# Substitutions in a nanobody against a regulator of ribonuclease activity B domain-containing protein

Target sequence: MEFPTDDNGQILAEMHQEGVDLNKSHTLDFFILFEKQADAEKFAKVISEDDLAPATKHQKCPDTGVFEVLVSIEMVPDHQLITDMENYLESIANPLNGYGDGWGILAE

Starting nanobody: QLQLVESGGGLVQAGGSLRLSCTASGSTYSMGWFRQGPGKEREFVAYINVYGGYTYYADSVKGRFTISRDNAKNTLYLQMNSLKSEDTAVYYCAARRFALETFDVWGKGTRVTVSS

The predicted pose of the binder on its target:
């Protein structure tokens, strides 16, 4: 199986090598960073109203003080779909001074 | 187990530059640099997201230090310019596994001494 050579393709290739079935739907977690709690809360509110009905939660990193919003979405981990989702989330986050911090499949 | 090894520390004169490297034994997510000066608590220096496109710095180093990463080599860098005596510290590379609230993997550190 061939994967694109960008960062997301690299992550998918590693998951495939570890035995993850990339043709099945999984819960994907997307991380969005914010320097201010109020901005993270605004982002989470907007995302909670999205038609995809994603689950959200946020947390503060005690080591850096940066806030993170975790956006959980059920989807097939397709490279294009993941990249589109990251771009979509960043389009909402960037006006709120938020930035993407990757994604993964945590539940096994 | 994921392991982080720092290198590139040394003695440098104030105003000089130094580049630190941190090699990870495997893939990592968010990474950062921290430092601990003599008699001080460990403090945050710089953060980089998994993609390398977002960085965040402590005020004390902003504009002088640059964090970067090469994910193909599992390597994190810290370019330190315009060094000051207060930058003298042991510098630690740290990584956070996905979804954890805190950095959970730390290197042993590399010493940077800035002489006046």
């Amino acid at each position: 199986m061939e994967f694109p050579t960008d960062d997301n393709g690299q992550i998918l290739a590693e998951m495939h090598q570890e035995g993850v079935d990339l043709n099945k739907s999984h819960t994907l977690d997307f991380f969005i960073l914010f320097e201010k709690q109020a901005d993270a809360e605004k982002f989470a509110k907007v995302i909670s109203e999205d038609d995809l009905a994603p689950a959200t939660k946020h947390q503060k990193c005690p080591d850096t003080g940066v806030f993170e919003v975790l956006v959980s979405i059920e989807m097939v981990p397709d490279h294009q779909l993941i990249t589109d989702m990251e771009n979509y989330l960043e389009s909402i986050a960037n006006p709120l001074n938020g930035y993407g911090d990757g994604w993964g499949i945590l539940a096994e | 187990q994921l392991q982080l090894v720092e290198s590139g520390g040394g003695l440098v004169q104030a105003g000089g530059s130094l580049r630190l490297s941190c090699t990870a034994s495997g893939s990592t997510y968010s990474m950062g640099w921290f430092r601990q000066g003599p008699g001080k608590e460990r403090e945050f220096v710089a953060y980089i997201n998994v993609y390398g496109g977002y960085t965040y710095y402590a005020d004390s180093v902003k504009g002088r230090f640059t964090i970067s990463r090469d994910n193909a080599k599992n390597t994190l860098y810290l370019q330190m310019n315009s060094l000051k005596s207060e930058d003298t510290a042991v510098y630690y590379c740290a990584a956070r596994r996905f979804a954890l609230e805190t950095f959970d993997v730390w290197g042993k550190g590399t010493r940077v001494t800035v002489s006046s």

The target site is a stretch of β-sheet with flanking helices and loops. It mixes acidic residues (E14, E35, D63, E68, D101) with nonpolar and aromatic ones (F31, L33, Y99, W103). The nanobody meets it with all three CDR loops and some framework residues.

Every structure and outcome here comes from a computational prediction, and no binding was measured. Numbering is sequential along each chain and follows no antibody scheme. Each step modifies the template, meaning the best nanobody so far.

## Step 1: Y51R/E101S

In CDR2, Y51 touches target D7 and G102 and hydrogen-bonds to E86. In CDR3, E101 rests against target Q59. Y51R/E101S is likely a setback. The variant cannot be placed reliably, so contacts offer no explanation.

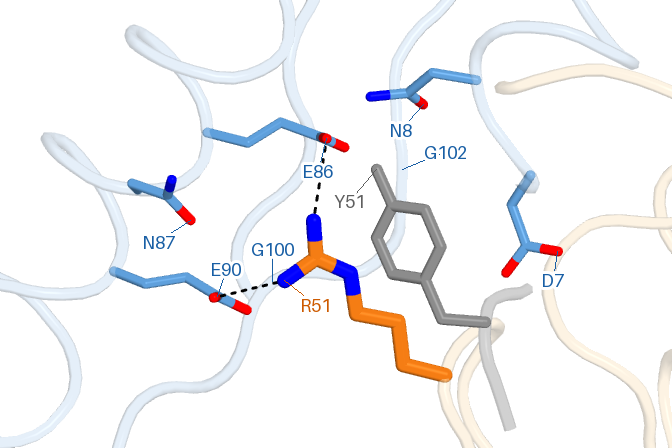
Y51R near target D7, E86 and E90, with the old side chain gray, the new one orange and target residues blue. In every panel, a dashed line is a polar contact in that particular model; only those that persist from model to model count as bonds in the text.

## Step 2: R96I

Let's talk about R96I, which replaces a CDR3 arginine that forms salt bridges with target E68 and D101. Predicted binding hardly changes, and the template stays. Isoleucine makes no lasting contact, so those bridges seem dispensable in this background.

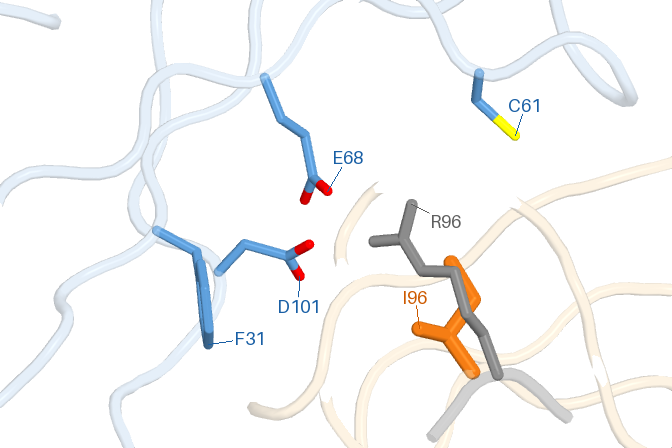
R96I beside target F31, E68 and D101.

## Step 3: Y29F/V50G

Binder Y29 grazes target W103, while binder V50 lies against target D101 and bonds to it through the backbone. Built from the template, the Y29F/V50G variant is modelled as neither stronger nor weaker, and is set aside. Both new residues make little contact, suggesting that the old side chains contribute little here.

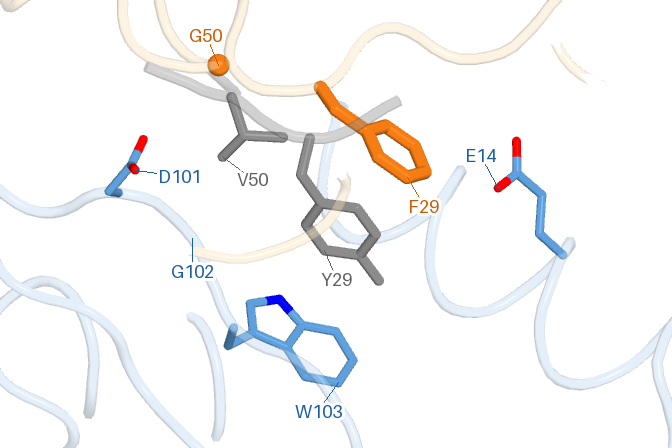
Y29F and V50G near target D101, G102 and W103.

## Step 4: Y54R/E101T

Binder Y54 covers target L33 and Y99 and hydrogen-bonds to E35; binder E101 touches target Q59. Y54R/E101T is expected to lower affinity. No dependable pose emerges. Arginine may replace the ring's packing poorly, but the two substitutions cannot be separated.

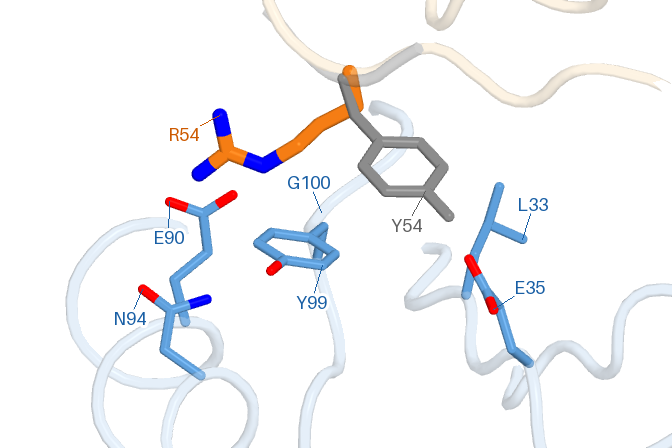
Y54R near target L33, E35 and Y99.

## Step 5: Y47M/E101S

Just before CDR2, Y47 touches target L33 and hydrogen-bonds to D101, while binder E101 leans on target Q59. In the Y47M/E101S variant, predicted recognition improves, making it the template. Methionine settles against target T64, and serine hydrogen-bonds to target Q59. Binder R96 gives up target E68 and gains F31. A flexible side chain at 47 and less negative charge near an acidic surface could both help.

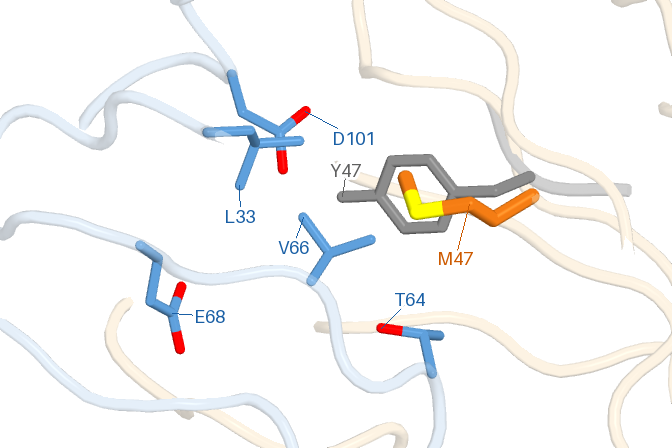
Y47M among target L33, T64, V66 and D101.

## Step 6: R96Q

Binder R96 now lies on target F31 and forms a salt bridge with D101. R96Q is a probable impairment, and a large one, leaving no reliable pose. Isoleucine was tolerated here when binder Y47 also bonded to target D101, so the arginine may matter more with that tyrosine gone.

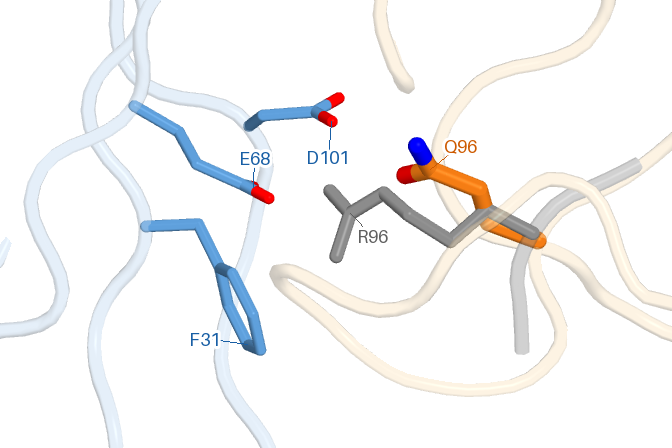
R96Q, overlaid on the template's pose, near target F31, E68 and D101.

## Step 7: S30W

In CDR1, S30 hydrogen-bonds to target D101. S30W is likely a major setback. No convincing complex is predicted, plausibly because tryptophan removes the hydroxyl and crowds a close approach to the sheet.

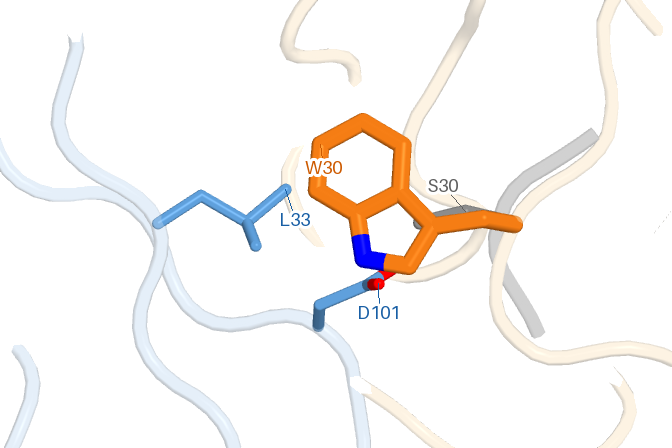
S30W, overlaid on the template's pose, near target L33 and D101.

## Step 8: S101N/F103R

Consider S101N/F103R. Binder S101 hydrogen-bonds to target Q59, and binder F103 sits on target C61, D63 and T64, with a backbone bond to D63. The pair hurts predicted binding and leaves the pose uncertain. Lost aromatic packing on that loop is one possible cause.

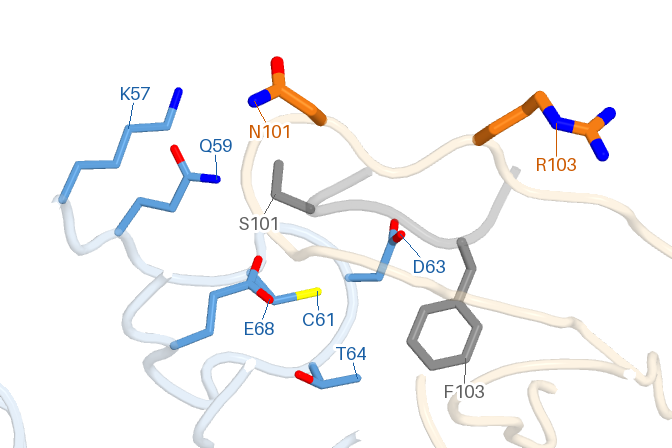
S101N and F103R, overlaid on the template's pose, near target Q59, C61, D63 and T64.

## Step 9: Y54N

Binder Y54 spans target L33, E35 and Y99, hydrogen-bonding to E35. The Y54N variant is computed to be a far weaker binder than the template, with no settled pose. Asparagine is probably too short and polar to cover this patch.

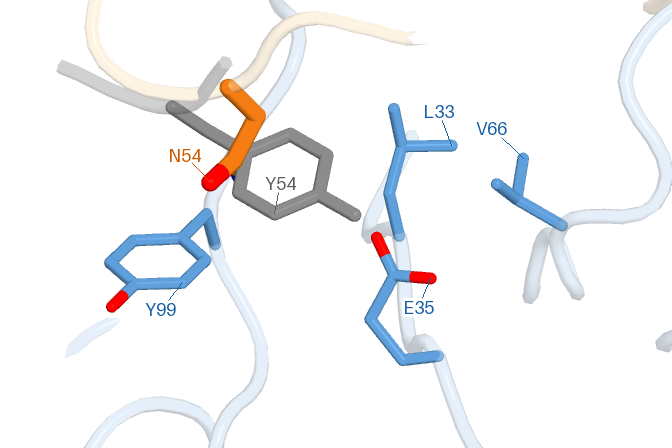
Y54N near target L33, E35, V66 and Y99.

## Step 10: Y51R

Binder Y51 hydrogen-bonds to target E86 and touches G100. Y51R is expected to raise affinity, and it joins the template. The arginine forms a salt bridge with target E90, and binder R97 gains one with target E14, so charge pairing is a likely reason.

This variant differs from that of step 1 only by Y47M. The methionine therefore matters in this background, and arginine's benefit may depend on it.

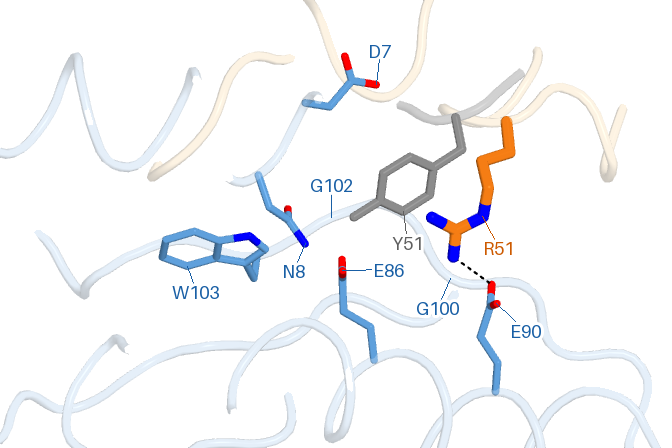
Y51R near target E86, E90 and G100.

## Step 11: Y29F

Binder Y29 now nestles against target I11, D101, G102 and W103, hydrogen-bonding to the W103 backbone. In the Y29F variant, modelled recognition roughly equals that of the template, which stays. Phenylalanine keeps the packing without the bond, suggesting that the ring matters more than its hydroxyl.

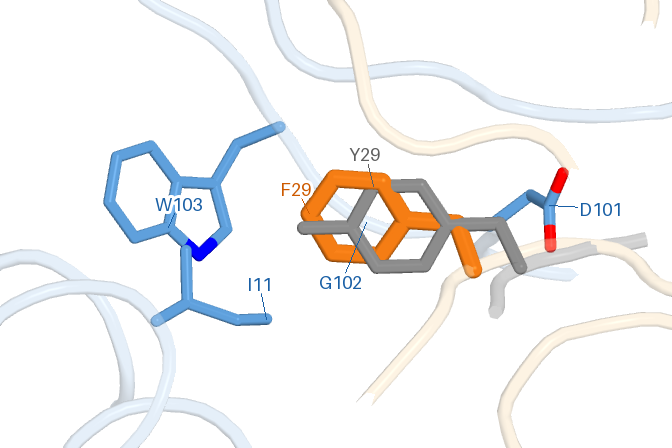
Y29F against target I11, D101, G102 and W103.

## Step 12: V50T/F103L

Binder V50 holds target D101 through packing and a backbone bond; binder F103 touches target T64. V50T/F103L is a probable severe impairment, with no trustworthy pose. The earlier tolerance of glycine at 50 casts suspicion on losing the ring at 103, though threonine could carry its own cost.

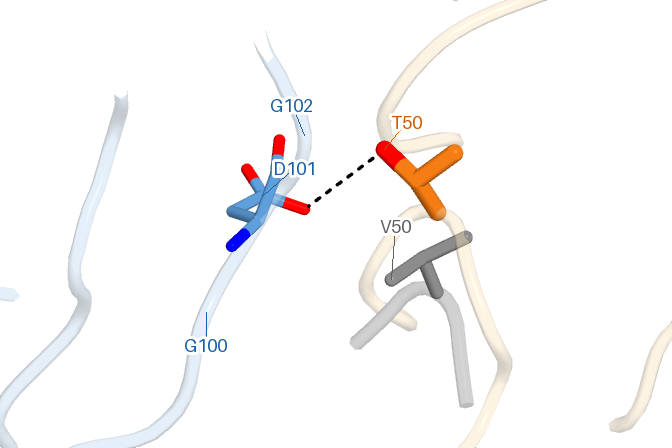
V50T beside target G100, D101 and G102.

## Step 13: G53V/L100V

Binder G53 only brushes target Y99, as binder L100 does target F31. G53V/L100V is likely an improvement and becomes the template. Binder V53 now packs against target Y99, while binder V100 remains peripheral. Binder Y54 regains a hydrogen bond to target E35, and binder R97 pairs with target E18. The added nonpolar contact may explain the gain, but neither substitution is tested alone.

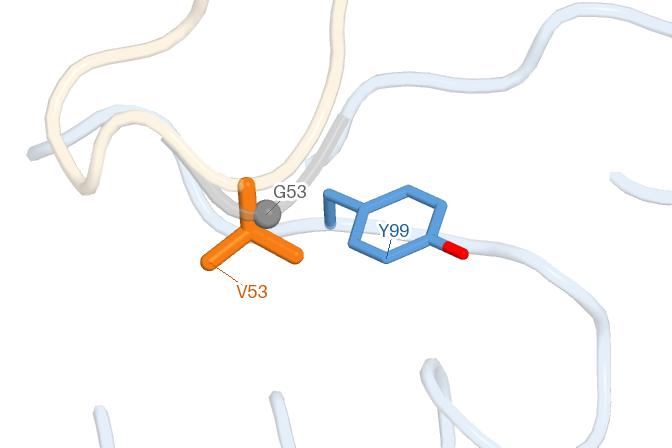
G53V beside target Y99.

## Step 14: R96Q/V100L

Let's turn to R96Q/V100L. Binder R96 rests on target F31 and grips both the side chain and backbone of D101; binder V100 skims target F31. The pair badly hurts predicted binding. Glutamine scarcely reaches target D101, and binder Y29 and S30 lose contacts with it too, while leucine stays marginal. Together with step 6, this points to the missing arginine.

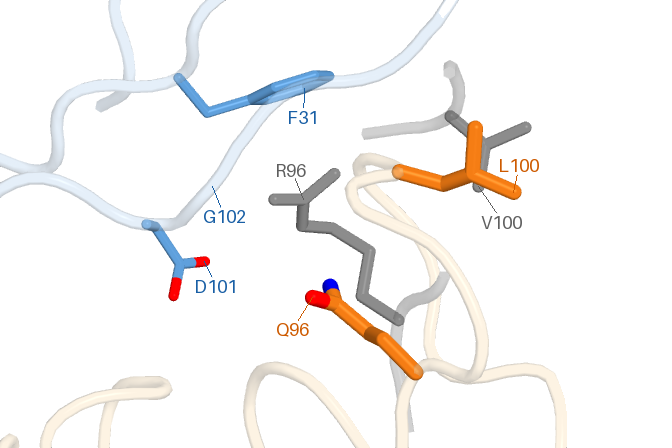
R96Q and V100L near target F31, D101 and G102.

## Step 15: R51I

Binder R51 forms a salt bridge with target E90. Compared with the template, the R51I variant is predicted to be the weaker binder. Isoleucine finds no stable partner, and the bridge from binder R97 to target E18 also disappears, consistent with a role for charge at 51 in this background.

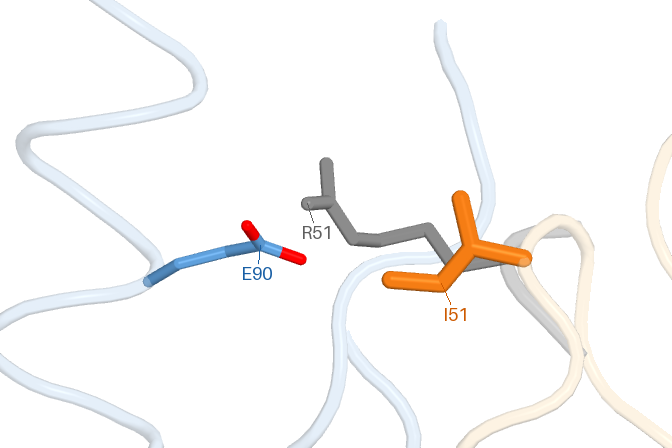
R51I near target E90.

## Step 16: V50Q/R97M

Binder V50 contacts target D101, and binder R97 pairs with E14 and E18 on a target helix. V50Q/R97M is expected to reduce affinity. Glutamine keeps valine's contacts and adds a bond to the target G102 backbone, but methionine holds nothing steadily. The lost salt bridges, along with reduced packing on target I11, may outweigh the gains.

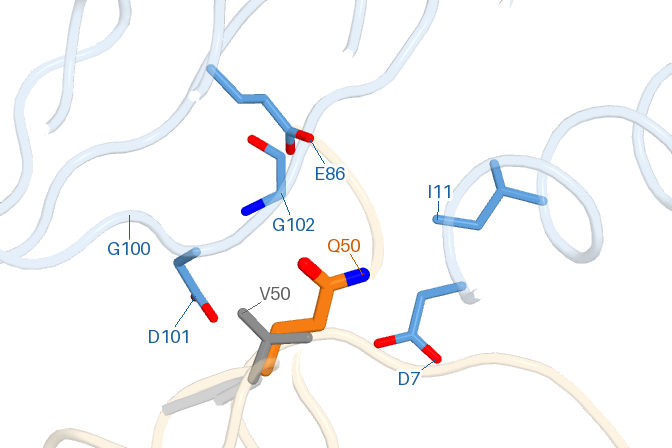
V50Q near target D7, D101 and G102.

## Step 17: S27Y/F103H

Binder S27 hydrogen-bonds to target Q10 and E14, while binder F103 covers target C61, D63 and T64. In the S27Y/F103H variant, computed recognition is far poorer. Tyrosine trades the serine's bonds for one to target D7 and some nearby packing, and histidine lets go of the loop. Either change could be responsible.

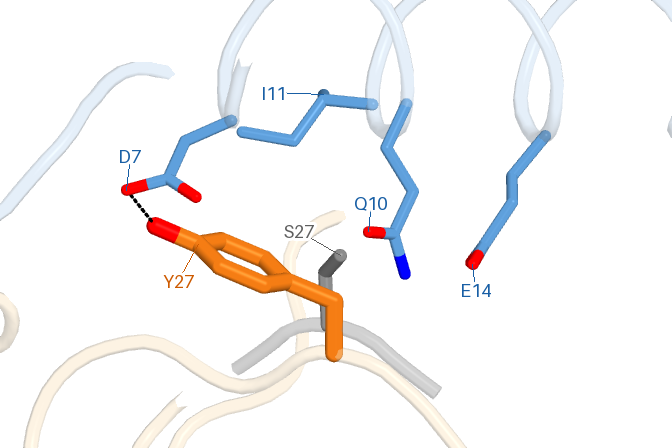
S27Y near target D7, Q10, I11 and E14.

## Step 18: V100S

Binder V100 makes only glancing contact with target F31. V100S is a probable large improvement and is kept. Serine itself hardly touches the target, but binder F98 gains a backbone-to-backbone hydrogen bond with target I105. Binder S101 exchanges bonds to target Q59 and E68 for packing on F31. The benefit seems indirect: a small polar residue may let CDR3 settle differently.

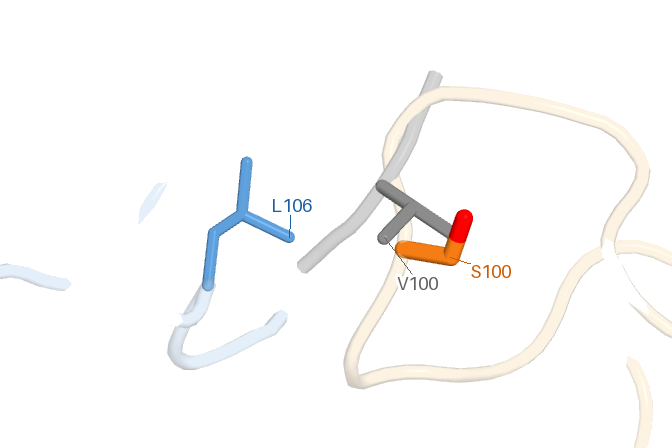
V100S near target L106.

## The resulting design

The best design carries Y47M/Y51R/G53V/L100S/E101S and is predicted to bind far better than the start, with a confidently modelled interface.

Final nanobody: QLQLVESGGGLVQAGGSLRLSCTASGSTYSMGWFRQGPGKEREFVAMINVRGVYTYYADSVKGRFTISRDNAKNTLYLQMNSLKSEDTAVYYCAARRFASSTFDVWGKGTRVTVSS

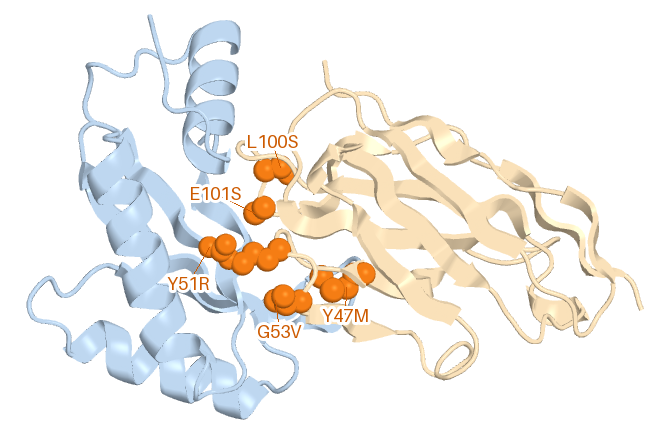
The whole final complex, with the target pale blue, the binder pale orange and side chains that differ from the start as orange spheres.

## What this target wants from a binder

The predictions favor surrounding target D101 with a small hydrogen-bonding residue at binder 30, the backbone of 50 and arginine at 96. With methionine at 47, they also favor arginine at 51 facing target E90, and probably at 97 facing target E14 and E18.

For packing, they favor tyrosine at binder 54 over target L33 and Y99, and accept either tyrosine or phenylalanine at 29. Valine at 53, serine at 101 and phenylalanine at 103 look useful, though the evidence comes from paired substitutions. At 100, serine is clearly preferred to valine.

The predictions argue against bulk at binder 30 and against losing the ring at 54 or, less certainly, at 103. Once M47 is present, they also argue against neutralizing the interface arginines.